A minibinder for a Clp R domain-containing protein

The target is a Clp R domain-containing protein from Catellatospora.

Target sequence: MPGMISGAEGTGAVALRRSGPGLAVPRLSPGARVACLVGMMQAGAYGRSATRTEHLLLGLAGCPETTSARALASLGLTVEVLDAEVRRACGRGWLIRRVAMQLDPAVRALVGVLARQAPADGDRLIRSGDLLLALAEHGTAGGRRVLDGLGVGAADVRRVLAETPLAEGGHVETHIRLVDGRCVHG

Starting binder: NKKKIKILKYWAFNFEKSIKELYKEIEESGDDDDDDDDIIIYALLLEVFPVLLKFFKNYIKKQ

Co-folded model of the target and the binder:
């Protein structure tokens, strides 16, 4: 299929083999998409071949116009604070010039939990705040370690998300922070 | 900024390659329910890839 990725809207037999009833294929809000992309870029900057929960957390903090980044900021968890704790608690890898397209098993588990949640009202849209809450409530490995090291529990995250207005409008994707290795790359 | 553009092109190429490889693996596994996680991951990657392309296009435009 020429141009499948660059022009793709996943359709028909190309898109996915579907299991029987009960498998929900998730959609992501613009803010959630940016968070995932930034997280993958952070994992690559950390020299890893797979995106881990600590890198997803960095991605969730990485765009100030997202609900997740605003919620984290209200807890004092700027990308700079989180980056320092990731380096301290989780270290780095040694791969160079890799995009971390693989997802660590802990990240796959989080995505699976969100994808399999029963739709409350038929909406299967995953927002950046949903990713953050899932990470805080169900996250394991480095993401758990970072939040624990900074004294932030799931209840804290739930509270600030309830107080944070939704902020995932159409311009979120144009405000990705790319700095020379400071916020996105390392 | 030629170095940053090379890095972004490399990322876009490898992202697309990874998506194609995962699709191929899903297609080859047939009707096995055990690959539901791979289907979910594939759908997620398809959601994220256009954001990378848009970011890359905007970065080039600002040069």

All structures and binding outcomes here are computed predictions, not laboratory measurements.

1. Would one expect the Ile39Thr, Leu45Tyr mutant to bind less well than its parent, the starting design? Result: yes, weaker binding is expected. In the binder's second helix, Ile39 has no steady contact and Leu45 only grazes target Met40 and Met101. The mutant cannot be placed confidently, so neither replacement can be singled out, and the parent stays.

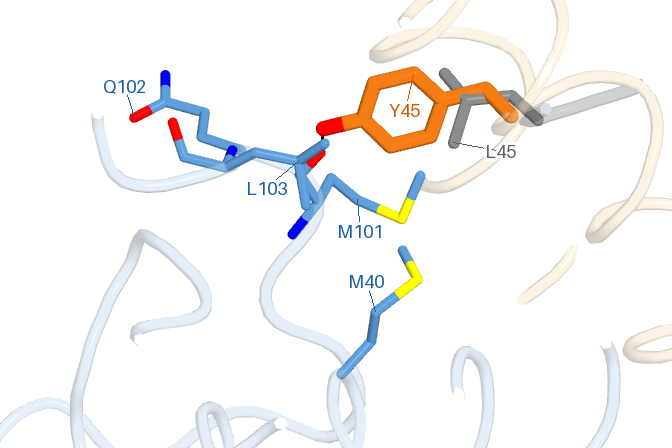
Leu45Tyr near Met40, Met101 and Leu103, with the old side chain gray, the new one orange and target residues blue. Here and below, any dashes link polar atoms that lie close in one sampled model; the discussion ignores those that don't recur across predictions.

2. Are Tyr23Phe and Ile41Tyr together predicted to help binding, hinder it, or neither? Result: a hindrance. In the parent, first-helix Tyr23 rests on target Val14, and second-helix Ile41 on target Leu103 and Arg108. A ring may be too bulky at 41, but the mutant has no reliable pose to show this. Both are dropped.

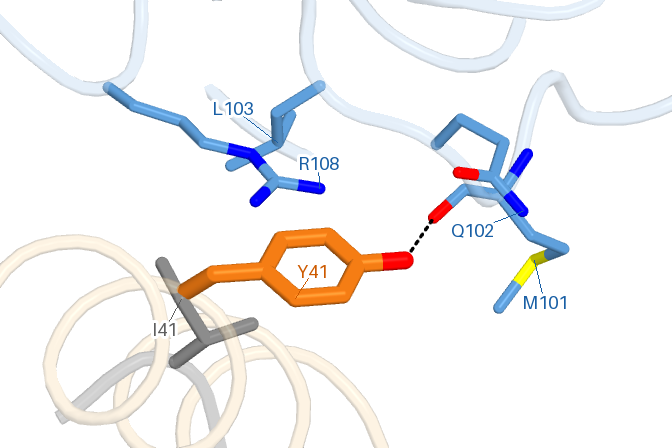
Ile41Tyr near target Met101, Leu103 and Arg108.

3. Is predicted binding enhanced by Phe13Lys? Result: no, greatly diminished, and the parent stays. Phe13, in the first helix, has no lasting target contact, so lost contacts do not explain the mutant's uncertain placement. Perhaps the ring supports the binder's own fold.

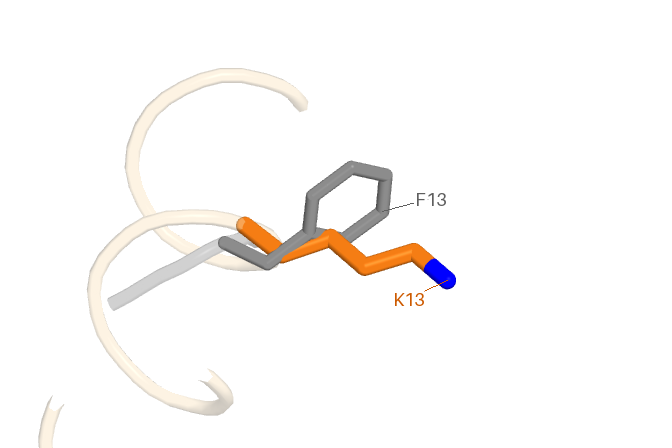
Phe13Lys, with no target residue close enough to draw.

4. Does Asn14Ala strengthen the modelled binding? Result: no, it weakens it. First-helix Asn14 only brushes target Met101, and the alanine mutant finds no dependable pose. So light a contact explains little. The parent is retained.

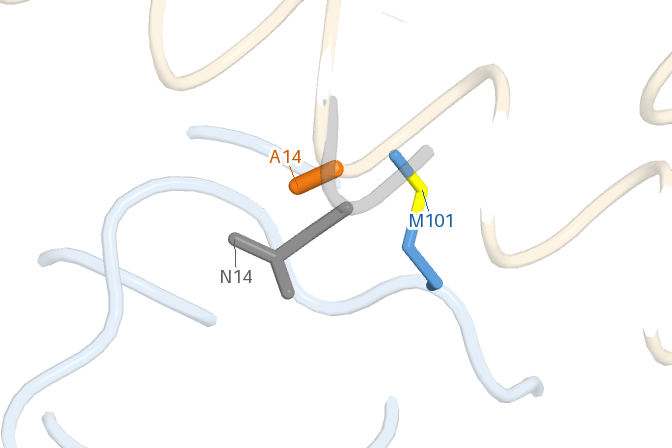
Asn14Ala beside target Met101.

5. Is the Phe15Tyr, Tyr23Arg mutant predicted to bind less well than the parent? Result: yes, much weaker binding is predicted. The parent's Phe15 lies against target Met40 and Met101, where an added hydroxyl may be unwelcome, and Tyr23 against target Val14. With two changes and no trustworthy pose, the cause stays open. Neither is kept.

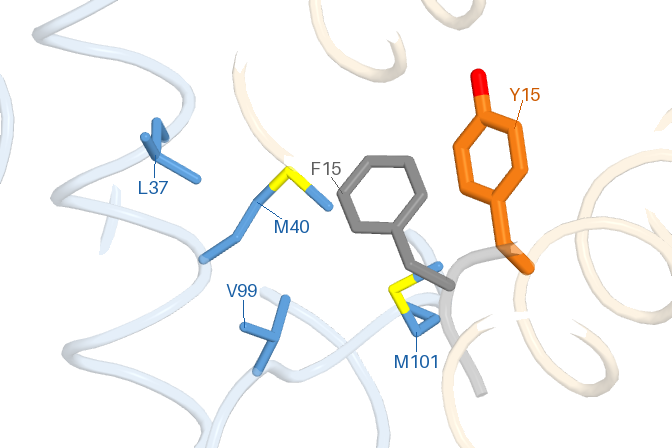
Phe15Tyr near target Leu37, Met40, Val99 and Met101.

6. What is the predicted verdict on Tyr23Glu with Phe49Tyr: help, hindrance or neither? Result: a help, and this mutant becomes the parent. Position 23 gives up target Val14 as the binder shifts. Second-helix position 49 leaves target Ile5 for Met40 and Met101, and hydrogen-bonds to the Met101 backbone. Tyrosine plausibly suits this spot by offering both a ring and a hydroxyl, though neither replacement is tested alone. Binder Leu45 also gains target Leu103, and Phe56 gains Arg98 and Val99, while Phe15, Ile41 and Val51 lose some packing.

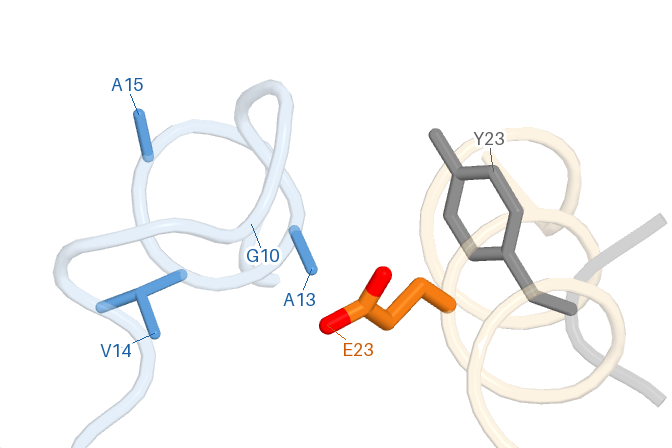
Tyr23Glu near target Ala13, Val14 and Ala15.

7. Is modelled binding enhanced by Leu44Phe? Result: yes, and the replacement is carried forward. Leu44, in the second helix, lies on target loop residues Pro26 and Leu28. Phenylalanine keeps Leu28 and reaches Cys36, Leu103 and Val111, suggesting that the larger ring fills a hydrophobic hollow more completely. The pose adjusts, and the gain comes despite binder Glu47 losing its salt bridge to target Arg27.

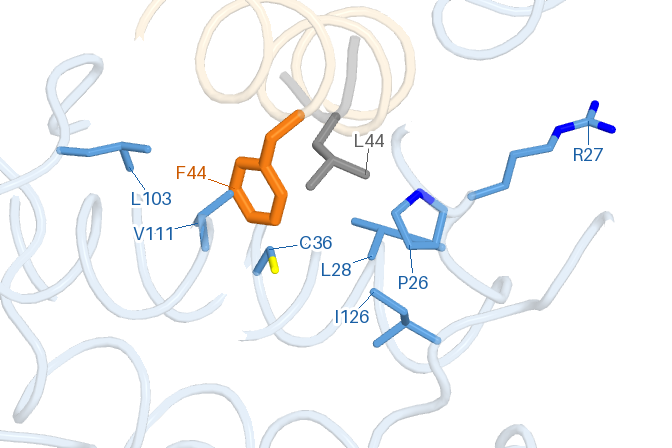
Leu44Phe among target Pro26, Leu28, Cys36, Leu103 and Val111.

8. Do Asn14Ala and Leu52His strengthen predicted binding? Result: yes, and both enter the parent. Asn14, by now packed against target Met101, becomes an alanine that scarcely reaches it. In the second helix, Leu52 touches target Leu37, Met41 and Val99, whereas histidine touches Leu37 and Met40 in a shifted pose. Asn14Ala alone fared worse in mutant 4, which points toward histidine, but that parent was different and the contacts offer no clear explanation.

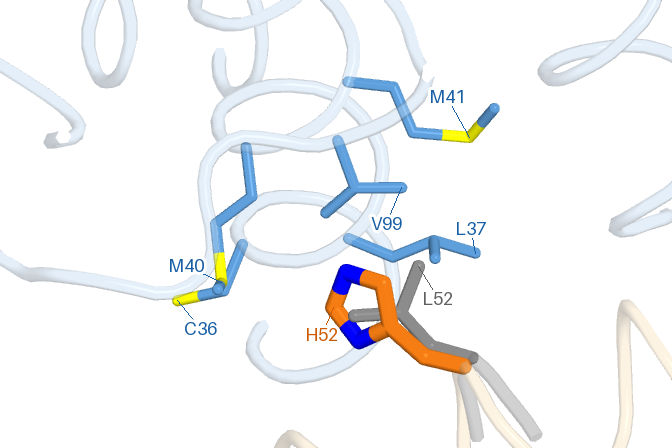
Leu52His near target Leu37, Met40, Met41 and Val99.

9. Would one expect Trp11Val, Ile40Asp, Leu46Tyr and Glu47Asp together to bind less well? Result: yes, far weaker binding is expected, and all are discarded. In the parent, Trp11 covers target Arg98, Val99 and Met101, Ile40 meets Ala115, and Leu46 has no steady partner. Glu47 packs against target Arg27 and Leu28, hydrogen-bonds to the Leu28 backbone and forms a salt bridge with Arg33. The mutant has no credible pose, and blame cannot be divided.

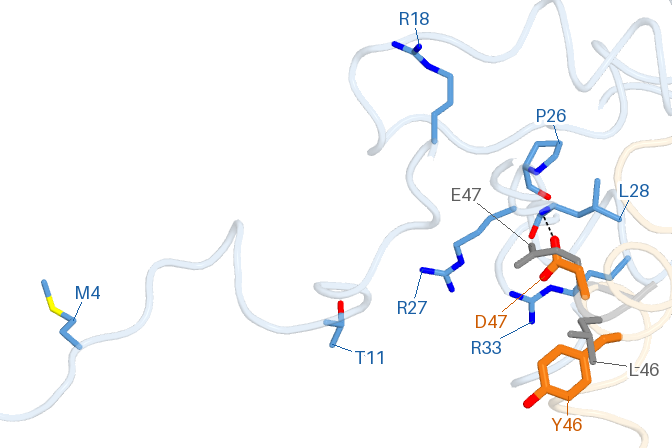
Glu47Asp and Leu46Tyr near target Arg18, Arg27, Leu28 and Arg33.

10. Are Trp11Phe and Ala14Ile a predicted help, a hindrance, or neither? Result: a large hindrance, leaving the parent unchanged. Both first-helix sites face the target loop carrying Met101, which Trp11 packs against and Ala14 hardly touches. A smaller ring may cover it less well, or isoleucine may crowd it. No confident placement emerges to decide.

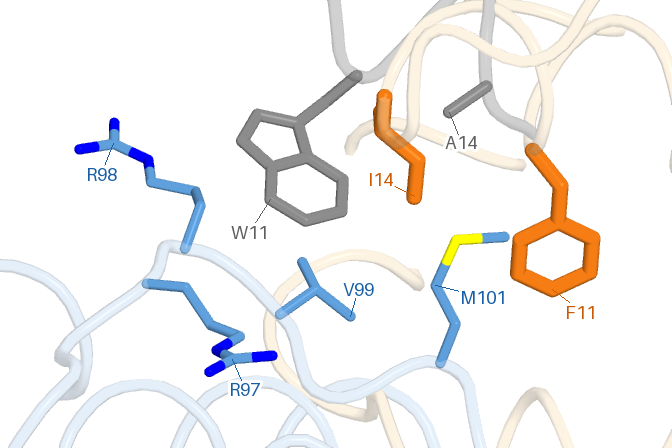
Trp11Phe and Ala14Ile, laid onto the parent's pose, near target Arg98, Val99 and Met101.

11. Is computed binding enhanced by Leu46Tyr alone? Result: no, sharply diminished, so leucine stays. This second-helix residue has no regular target contact, yet the mutant loses any dependable pose. The contacts do not say why, but this change could by itself account for mutant 9.

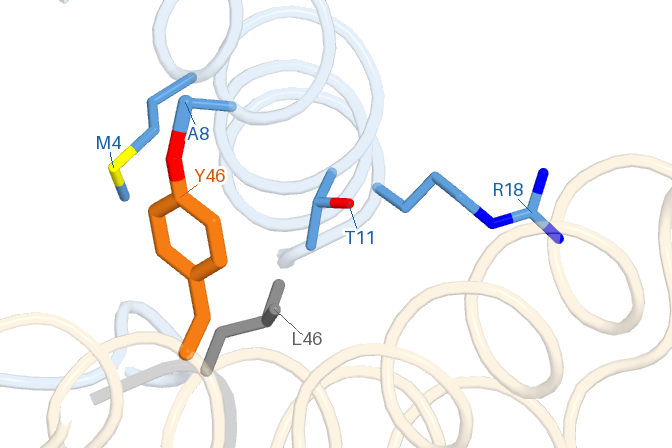
Leu46Tyr near target Met4, Ala8, Thr11 and Arg18.

12. Does Glu47Asp alone strengthen predicted binding? Result: no, it becomes much weaker, and glutamate stays. Aspartate keeps the contacts with target Arg27, Leu28 and Arg33 and even adds a salt bridge to Arg27. However, the binder shifts, its Phe55 gaining target Val172 and its Phe56 losing Arg98. The contacts do not explain so large a drop; possibly the shorter side chain draws the helix into a poorer position.

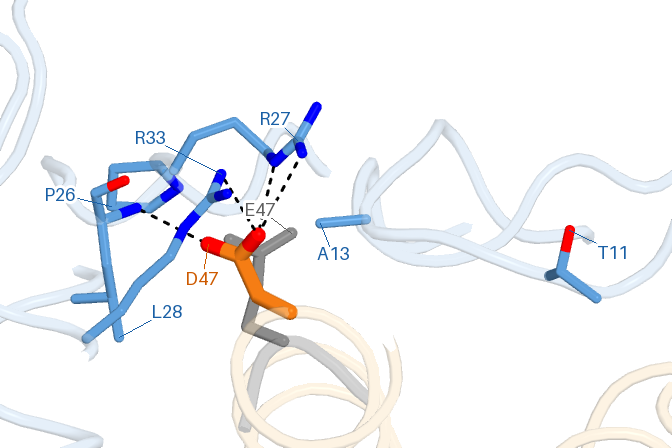
Glu47Asp near target Arg27, Leu28 and Arg33.

13. Would one expect the Leu45Tyr, Glu47Asp mutant to bind less well than the parent? Result: yes, far weaker binding is predicted, and neither replacement is adopted. The parent's Leu45 rests on target Leu103 and its Glu47 pairs with Arg33, while the mutant cannot be positioned reliably. Glu47Asp is already costly alone, so this says little about tyrosine.

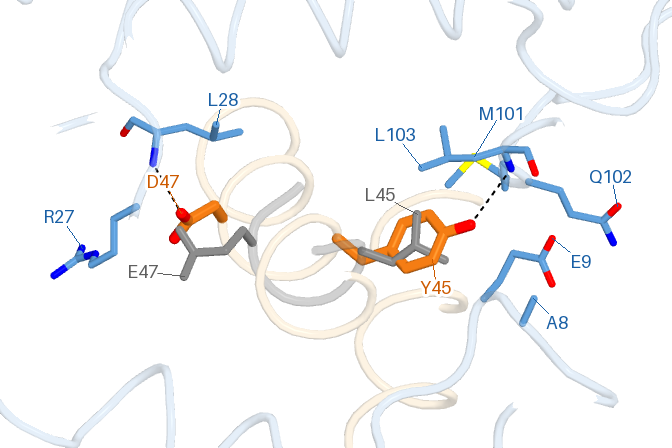
Glu47Asp and Leu45Tyr near target Arg27, Leu28, Met101 and Leu103.

14. What is the predicted verdict on Ser29Ala, Phe55Tyr, Phe56Val and Lys57Arg together? Result: a help, and all four pass into the parent. Position 29, in the binder's loop, now grazes target Arg18. Late in the second helix, position 55 keeps target Ile176 and trades Met41 for Glu173, a polar neighbor that may suit tyrosine. Position 56 releases target Arg98 and Val99, and 57 remains free. As the pose shifts, binder Leu8 gains target Arg98, Val48 gains Leu37, and Ile26 makes a backbone hydrogen bond to Arg18, while His52 loses Met40. No single replacement can be credited.

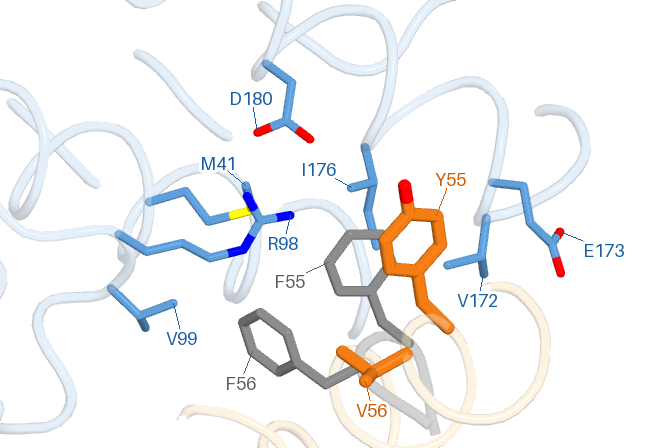
Phe55Tyr and Phe56Val near target Met41, Arg98, Val99, Glu173 and Ile176.

15. Is predicted binding enhanced by Leu45Tyr alone? Result: no, greatly diminished, and leucine remains. Tyrosine still packs against target Leu103 and adds a hydrogen bond to its backbone. But the binder moves, losing the contacts just gained by its Leu8, Ile26 and Val48. The ring probably takes too much room, consistent with mutants 1 and 13.

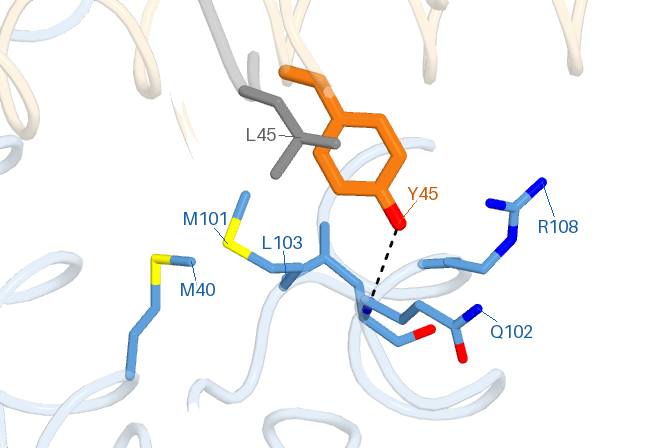
Leu45Tyr near target Met40, Met101, Leu103 and Arg108.

16. Do Leu8Glu, Asp31His, Glu47Leu and His52Glu strengthen modelled binding? Result: no, it weakens greatly, and the parent stands. In the parent, Leu8 packs against target Arg98, loop residue Asp31 skims Arg18 and Ser19, and His52 touches Leu37 and hydrogen-bonds to Arg98. Leucine at 47 cannot supply glutamate's salt bridge to target Arg33. That is one plausible cause among several, as no reliable pose emerges.

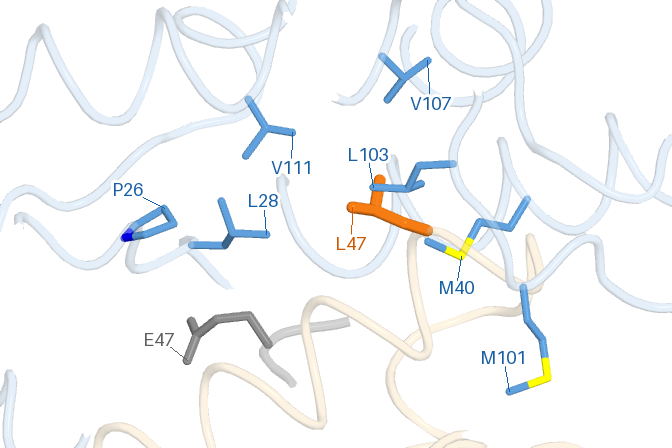
Glu47Leu, laid onto the parent's pose, near target Pro26, Leu28 and Leu103.

17. Would one expect the Glu27Gln, Ile40Asp mutant to bind less well? Result: yes, much weaker binding is expected, and both are rejected. First-helix position 27 goes from no steady contact to brushing target Leu16. Second-helix Ile40 lies against target Leu23, Pro26 and Ala115, but aspartate keeps only Ala115, and binder Ile26 loses its bond to Arg18 as the pose shifts. A charge on this nonpolar patch is the likelier cause, though it is not tested alone.

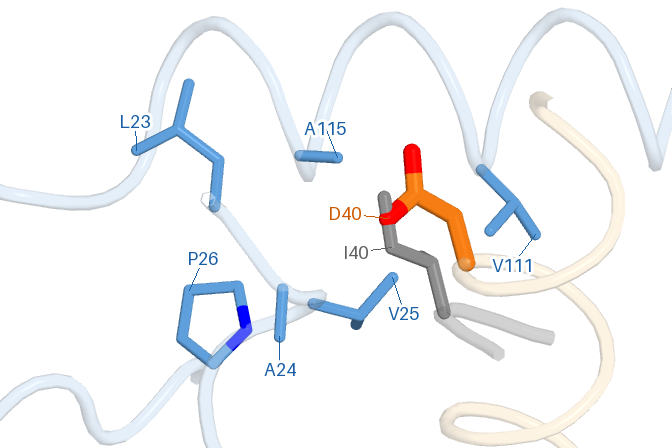
Ile40Asp near target Leu23, Val25, Pro26 and Ala115.

Mutant 14 is the best design overall, with a confidently modelled interface and far better predicted binding than the start. It carries Asn14Ala, Tyr23Glu, Ser29Ala, Leu44Phe, Phe49Tyr, Leu52His, Phe55Tyr, Phe56Val and Lys57Arg.

Final binder: NKKKIKILKYWAFAFEKSIKELEKEIEEAGDDDDDDDDIIIYAFLLEVYPVHLKYVRNYIKKQ

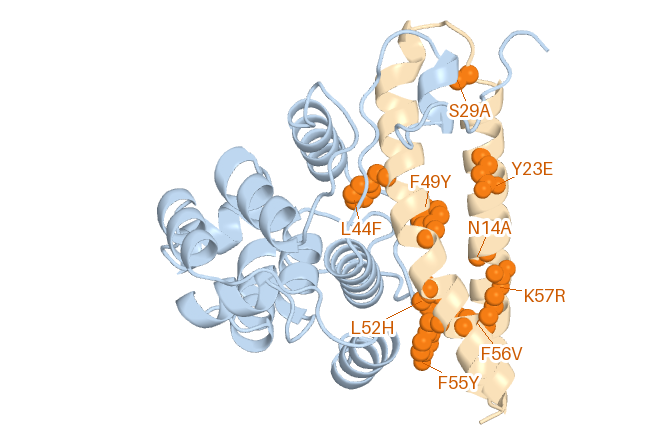
The final complex, with the target pale blue, the binder pale orange and side chains that differ from the start as orange spheres.

For this target, the predictions favor a largely hydrophobic face on the binder's second helix. It has isoleucine at 40 against target Leu23, Pro26 and Ala115, phenylalanine at 44 among Leu28, Cys36, Leu103 and Val111, and leucine at 45 on Leu103, supported by Ile41, Val48 and Val51. From the first helix, Trp11 and Phe15 cover target Val99 and Met101.

The favored polar anchor is glutamate at 47, reaching target Arg33 and the Leu28 backbone. Tyr49 at the target's Met101 backbone, His52 at Arg98 and Tyr55 at Glu173 and Ile176 also fit, though each arrives with other replacements.

The predictions argue against aspartate at 47, tyrosine at 45 or 46 and lysine at 13, and less certainly against a charge at 40 or a smaller residue at 11. Positions without target contacts are not necessarily free to change, and an extra hydrogen bond or salt bridge may not repay a shifted pose.